The target is a DUF1330 domain-containing protein from a Flavobacteriales bacterium.

Target sequence: MKAFGIFDVLSIHDEEGMARYREQVVPVVERFGGRYVAVGGPLEPVEGAERPTFPVIIEFPDMDCARAWYGSAEYAELKDLRHRSAHTQAYFLQAII

Starting minibinder sequence: SRRLRRLRAIVRILKRLLRRSRMADVEALRESAEYLERRVDQGDDSPFVVFSLEMLVAIYEVRNRRRRRRGGRRSREDEEEEREIRRLLRA

Computed backbone of the complex, before any changes:
């Protein structure tokens, strides 16, 4: 069953760091079977008081691929760079399809 | 401003590349690029607009390489524009 990595970028305080992150992150995600399906928008809020700031959704073939990517040596340096450059929240969500 | 001019140049090049691309899901990327162009034309140069545009370029590059035909099929125009967009991203 497919899995989603659901990220929200709440703020960016080091734009150069995020530029370096984006230079490398897409091919790394794709090496683990991931596919970007949404990047920030267009975003249309429809209800509720809480809403995402800049949502990013990555589809993986299954939860194991998502975990393998997130815990991989290939992503580790990029993950650290993202943590130093932006404030984010994230979780993995298993699909029912 | 110099930042807005740079972003406008990047999005315009990206739109031309997407227009010529044969990747299967290019329409969604084109719509996102048009959205970002509108934001930039309205003076929005926030870190989020910058990051969004940079991510779209990165996604284009990865997906276009996967779907590009063998070597001799890449046009000189595409090569030149891909180099220019990378230069502008580094400026």

All structures and changes in binding described here are computer predictions, not laboratory measurements.

## Trial 1: positions 48 and 89

What happens when the binder's Phe48 goes to His and Leu89 to Val? Phe48, in the third helix, lies against the target's Val9, Leu10, Ser11, Ile12, Thr53 and Phe54, while Leu89, in the fourth, touches the target's Arg22.

The design ranks better, and both changes are carried forward. His48 still packs against Val9 and Phe54 and adds a hydrogen bond to the backbone of Val9, while Val89 makes no lasting contact. The binder's Ser52 also gains a hydrogen bond to the target's Val39 backbone. A ring with polar atoms may suit this strand, though neither change is tested alone.

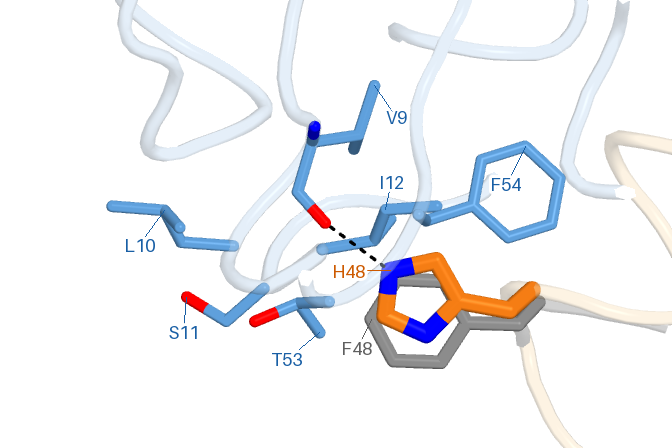
Phe48 to His beside target residues 9 to 12, Thr53 and Phe54, with the old side chain gray, the new one orange and the target's residues blue. In every panel, a dashed line is a polar contact in that particular model; only those that persist from model to model count as bonds in the text.

## Trial 2: positions 3 and 47

How does the binder fare with Arg3 to His and Pro47 to Asn? Arg3 forms a salt bridge with the target's Glu15, and Pro47 rests on Glu15 and Ile12.

The calculation strongly disfavors the pair. His3 loses touch with the target, and Asn47 hydrogen-bonds to Glu15 but gives up proline's packing. The binder's His48 also shifts from the target's Val9 to Gly40. One new hydrogen bond probably cannot replace both a charge pair and a nonpolar contact.

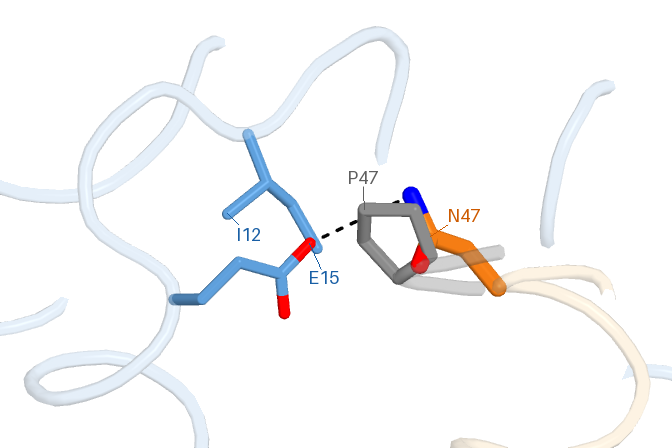
Pro47 to Asn, with the target's Ile12 and Glu15.

## Trial 3: position 49

What does Val49 to Thr do? This residue in the binder's third helix has no consistent contact with the target.

The variant ranks better and becomes the best design so far. Thr49, similar in shape but bearing a hydroxyl, makes no consistent contact either, so the contacts leave the gain unexplained.

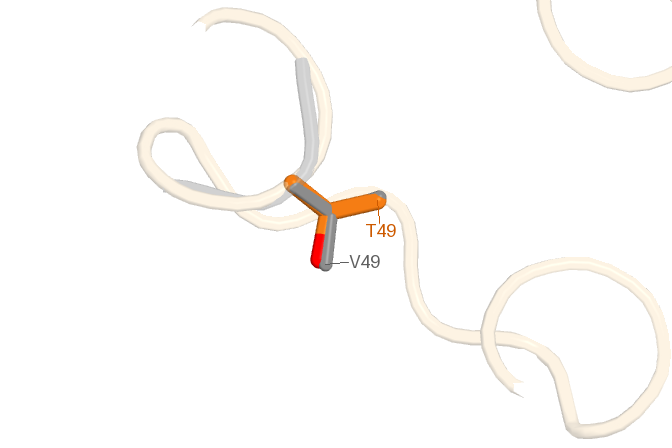
Val49 to Thr, with no target residue near enough to draw.

## Trial 4: positions 54 and 66

What follows from Glu54 to Arg together with Arg66 to Trp? The binder's Glu54 packs against the target's Arg22 and forms a salt bridge with it. Arg66 currently sits near the target's Arg35, a like charge.

This design ranks far worse, and the model cannot place it on the target with confidence. Arg54 would turn attraction to Arg22 into repulsion, a plausible cause, but the bulky tryptophan may contribute too.

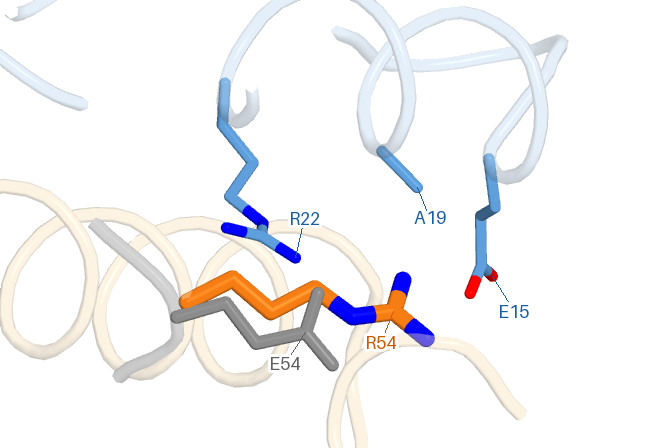
Glu54 to Arg, with the target's Glu15, Ala19 and Arg22.

## Trial 5: position 48

How does His48 to Val compare? In the best design so far, the histidine hydrogen-bonds to the target's Val9 backbone and packs against Val9, Ile12 and Phe54.

Valine is disfavored. It keeps Ile12 and Phe54 but loses Val9, and the binder's Ser52 and Met55 lose their contacts with the target's Val39. Valine's side chain cannot form hydrogen bonds, which suggests that histidine's link to the strand matters.

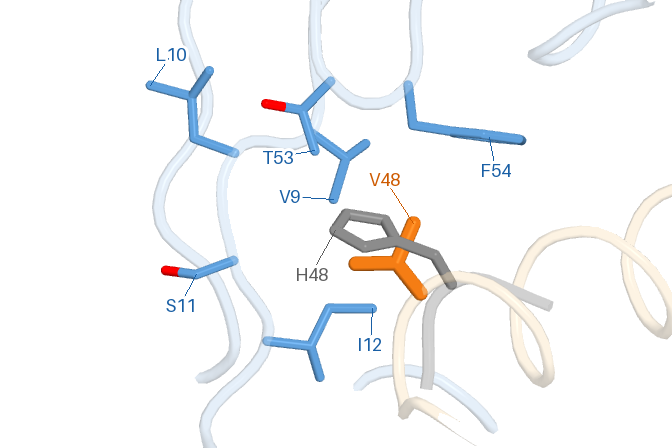
His48 to Val, with target residues 9 to 12, Thr53 and Phe54.

## Trial 6: position 90

What comes of Arg90 to Phe, near the binder's C-terminus? The arginine only grazes the target's Glu23.

The ranking is essentially unchanged, and Arg90 stays. Phe90 does settle against the target's Arg22 and Glu23, but a nonpolar ring on these charged side chains seems to add little.

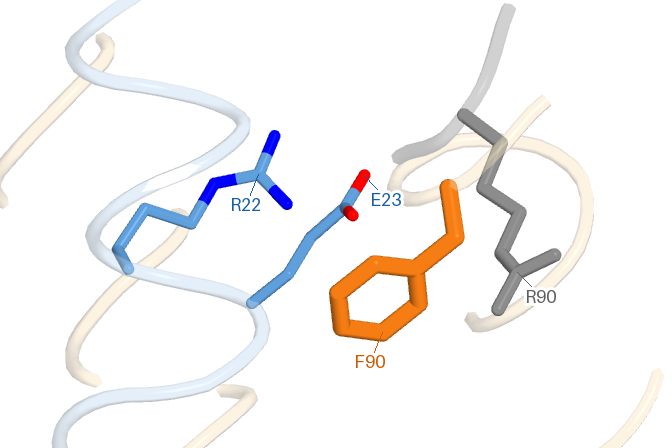
Arg90 to Phe, with the target's Arg22 and Glu23.

## Trial 7: positions 3 and 58

What if the binder's Arg3 goes to Ile and Ala58 to Leu? Arg3 pairs with the target's Glu15, while Ala58 just brushes the target's Arg22 and Val26.

Together they rank worse. Ile3 has no stable contact, and although Leu58 packs against Arg22, the binder's Met55 loses the target's Val25. The missing salt bridge could be responsible, as could crowding by the larger leucine.

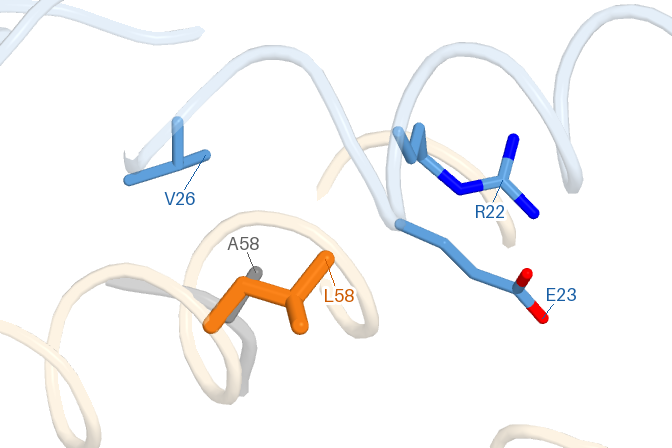
Ala58 to Leu, with the target's Arg22, Glu23 and Val26.

## Trial 8: position 59

What is the effect of Ile59 to Val, which removes one carbon? The binder's isoleucine lies against the target's Val26 and Tyr36.

The calculation disfavors the change. Val59 touches Tyr36 but no longer Val26, so it is probably too short to span the nonpolar patch between the target's helix and strand.

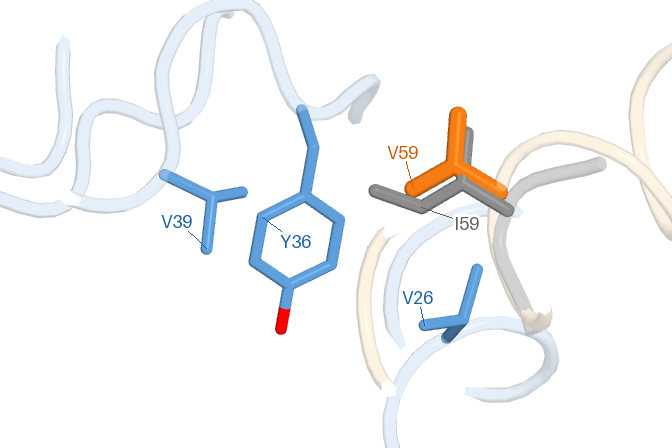
Ile59 to Val, with the target's Val26, Tyr36 and Val39.

## Trial 9: position 63

Does Arg63 to Lys make a difference? The binder's arginine hydrogen-bonds to the backbone of the target's Tyr36, while lying near the like-charged target Arg35.

Lysine ranks worse. It holds no steady contact, and the salt bridge from the binder's Asp25 to Arg35 disappears too. Since the charge is the same, arginine's reach and broad hydrogen-bonding head are probably what count.

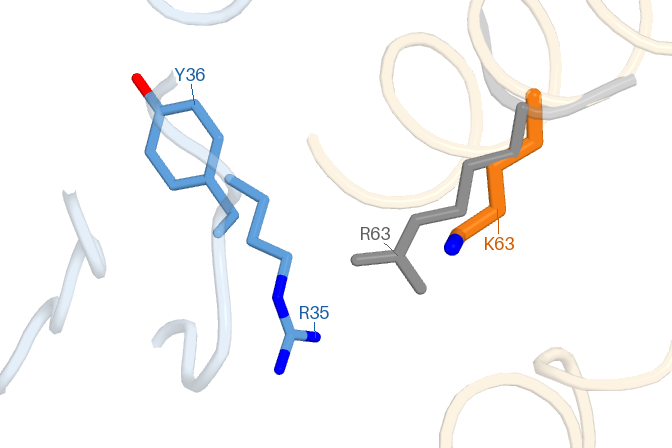
Arg63 to Lys, with the target's Arg35 and Tyr36.

## Trial 10: positions 35 and 62

How do Tyr35 to Arg and Val62 to Met fare together? The binder's Tyr35, in its second helix, covers the target's Gly41 and Pro42, and Val62 touches the target's Val26, Pro27 and Glu30.

The result ranks far worse. Met62 keeps all three partners, but the binder's new Arg35 touches only Pro42, and its Ser52 loses the hydrogen bond to the target's Val39. A flat ring may fit this loop better than a flexible, charged chain, although methionine's extra length could also be at fault.

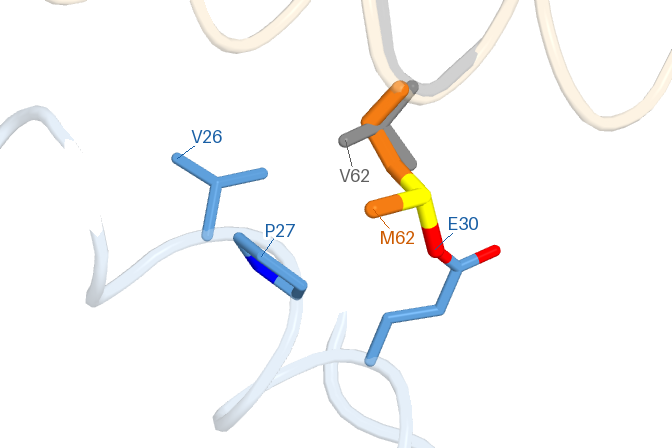
Val62 to Met, with the target's Val26, Pro27 and Glu30.

## Trial 11: positions 47 and 51

What happens with Pro47 to Gln and Phe51 to Ser? The binder's Pro47 meets the target's Ile12 and Glu15, and Phe51 sits among the target's Ile12, Met18, Arg22 and Phe54.

This combination is disfavored. Gln47 retains both contacts, while Ser51 hydrogen-bonds to Arg22 and keeps Phe54 but loses Ile12 and Met18. The binder's His48 again leaves the target's Val9 for Gly40. Serine likely leaves a largely hydrophobic site underfilled, though glutamine may share the blame.

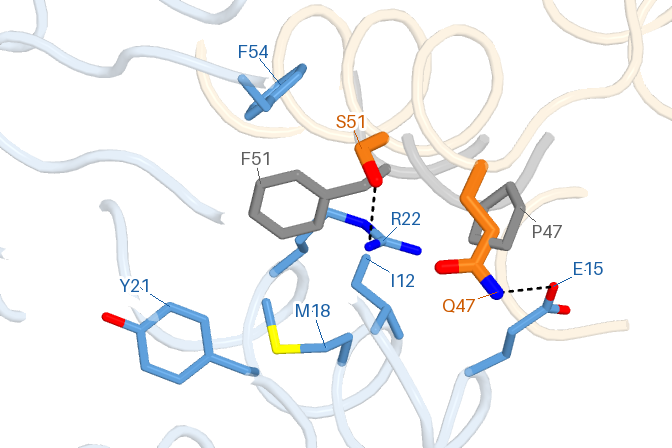
Phe51 to Ser and Pro47 to Gln, with the target's Ile12, Glu15, Met18, Tyr21, Arg22 and Phe54.

## Trial 12: positions 47 and 54

What about Pro47 to Asp combined with Glu54 to Arg? The binder's proline packs on the target's Ile12 and Glu15, and its glutamate pairs with the target's Arg22.

The design ranks far worse, with no reliable binding arrangement predicted. Each change could bring like charges together, Asp47 with Glu15 and Arg54 with Arg22, so either or both may be responsible.

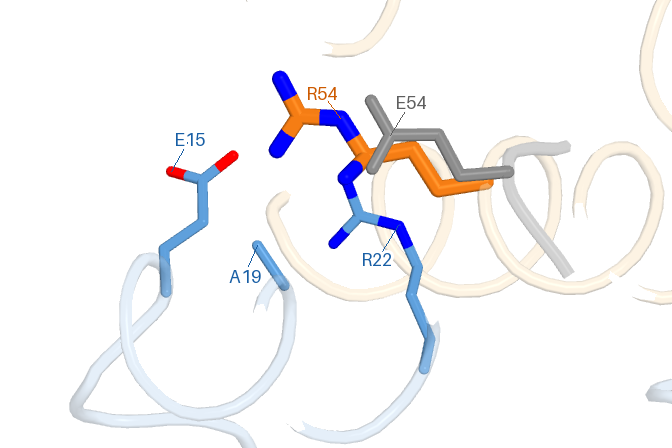
Glu54 to Arg, shown with the target's Glu15, Ala19 and Arg22.

## Trial 13: position 54

What does Glu54 to Pro do by itself? The glutamate lies within the binder's third helix, packed against and salt-bridged to the target's Arg22.

Proline is heavily disfavored, and the complex cannot be modelled with confidence. Like arginine, it removes the negative partner of Arg22. It also tends to disrupt helices, so this trial cannot separate lost charge from a distorted backbone.

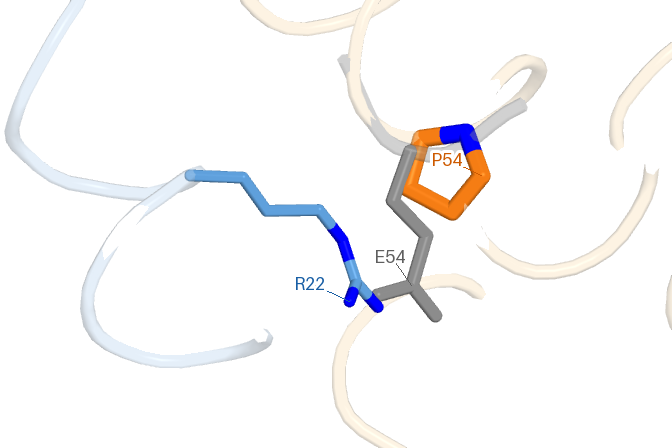
Glu54 to Pro, with the target's Arg22.

## Trial 14: positions 51 and 59

How does the binder respond to Phe51 to Leu and Ile59 to Arg? Phe51 contacts the target's Ile12, Met18, Arg22 and Phe54, and Ile59 the target's Val26 and Tyr36.

It ranks far worse. Leu51 keeps the same four partners, but Arg59 loses Val26. The binder's Asp25 also parts from the target's Arg35, and its Arg63 from the Tyr36 backbone. A long, charged residue on a nonpolar patch is the likelier cause, though it is not tested alone.

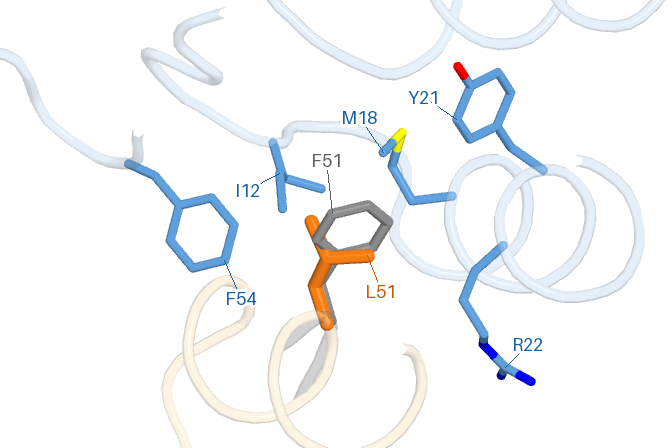
Phe51 to Leu, with the target's Ile12, Met18, Tyr21, Arg22 and Phe54.

## Trial 15: position 32

What results from Ser32 to Leu in the binder's second helix? The serine hydrogen-bonds to the backbone of the target's Gly41.

The calculation favors leucine, making this the best design so far. Leu32 gives up the hydrogen bond and only lightly touches the target's Val39 and Gly41, while the binder's Ile59 now also packs against Val39. Leucine may stabilize its helix or help nearby residues settle, but its own contacts explain little.

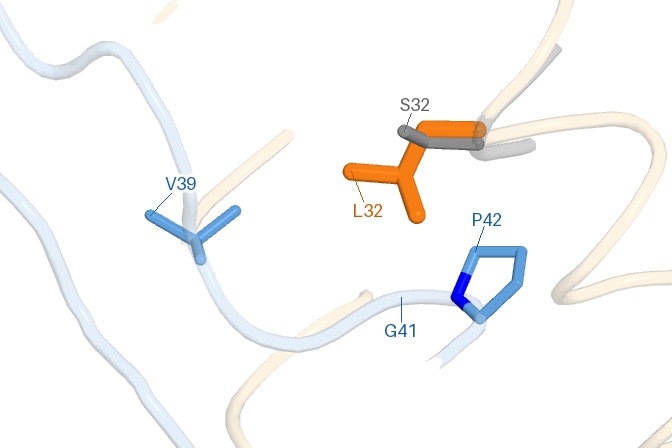
Ser32 to Leu, with the target's Val39, Gly41 and Pro42.

## Trial 16: position 48

How does His48 to Leu turn out? The binder's histidine packs against the target's Val9 and Phe54 and hydrogen-bonds to the Val9 backbone.

Leucine ranks worse. It touches both residues and Ile12 as well, but cannot make the hydrogen bond. Together with the valine result, this suggests that nonpolar packing does not make up for that bond.

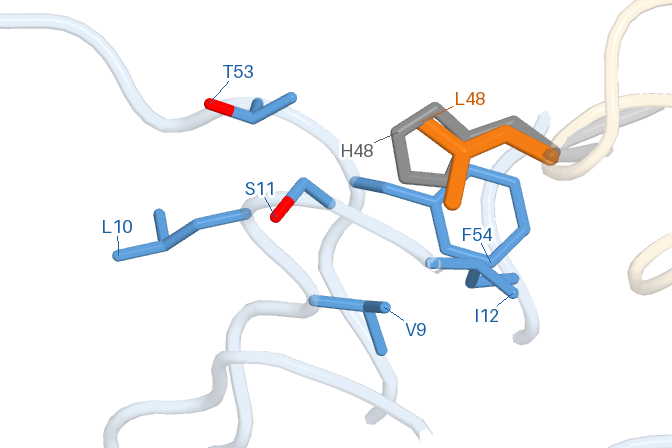
His48 to Leu, with target residues 9 to 12, Thr53 and Phe54.

## Trial 17: position 62

Where does Val62 to Ser leave the design? The binder's valine rests on the target's Val26, Pro27 and Glu30.

The calculation has no clear preference, so Val62 is retained. Ser62 trades the packing for a hydrogen bond to Glu30. The two may be worth about the same where nonpolar and charged surfaces meet.

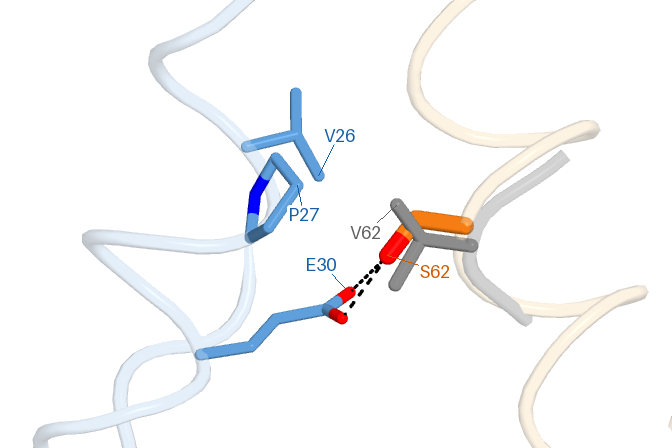
Val62 to Ser, with the target's Val26, Pro27 and Glu30.

## Trial 18: position 59

What happens when Ile59 goes to Phe? The binder's isoleucine now contacts the target's Val26, Tyr36 and Val39.

The variant ranks far worse. Phe59 touches the same three residues, but the binder loses the Asp25 salt bridge to the target's Arg35 and the hydrogen bonds from Ser52 and Arg63 to the target's backbone. The ring is probably too bulky and pushes these partners apart.

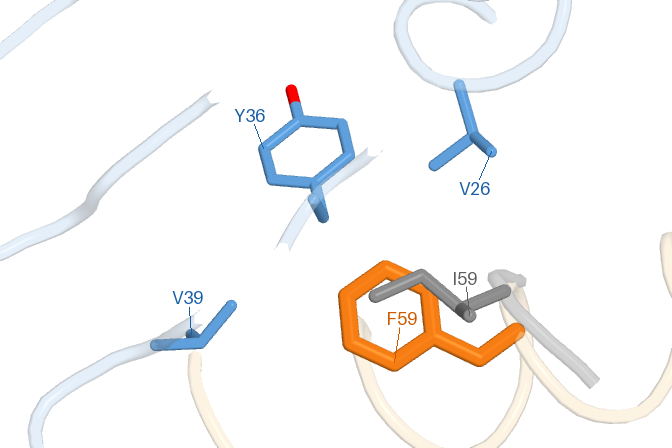
Ile59 to Phe, with the target's Val26, Tyr36 and Val39.

## What does this target want from a binder?

The best design overall comes from trial 15 and carries Ser32 to Leu, Phe48 to His, Val49 to Thr and Leu89 to Val. It ranks far better than the start, and its interface is predicted with confidence.

Final sequence: SRRLRRLRAIVRILKRLLRRSRMADVEALRELAEYLERRVDQGDDSPHTVFSLEMLVAIYEVRNRRRRRRGGRRSREDEEEEREIRRLVRA

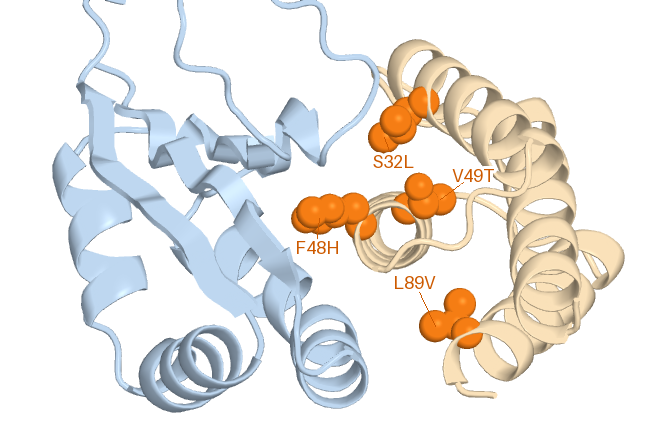
The final complex, with the target pale blue, the binder pale orange and the side chains that differ from the start as orange spheres.

The predictions favor an interface carried by the binder's third helix. Phe51, Met55 and Ile59 form its nonpolar center, covering the target's Ile12, Met18, Val25, Val26, Tyr36, Val39 and Phe54. Position 59 prefers isoleucine to both smaller valine and larger phenylalanine. Pro47 and Tyr35 add packing at the edges, though they and Phe51 are only changed in pairs, and Met55 is untested.

Around this center, the favored side chains hydrogen-bond to the target's backbone: His48 to Val9, Ser52 to Val39 and Arg63 to Tyr36. Salt bridges join the binder's Glu54, Arg3, Asp25 and Arg66 to the target's Arg22, Glu15, Arg35 and Glu30, respectively. Leu32 and Thr49 are favored despite little or no direct contact, while position 62 accepts valine or serine and position 90 arginine or phenylalanine.

The calculation argues against valine or leucine at 48, lysine at 63, a change of size at 59 and proline at 54. Less certainly, because the changes come in pairs, it disfavors removing Arg3, placing like charges opposite the target's Arg22 or Glu15, and putting polar or charged side chains in the nonpolar center.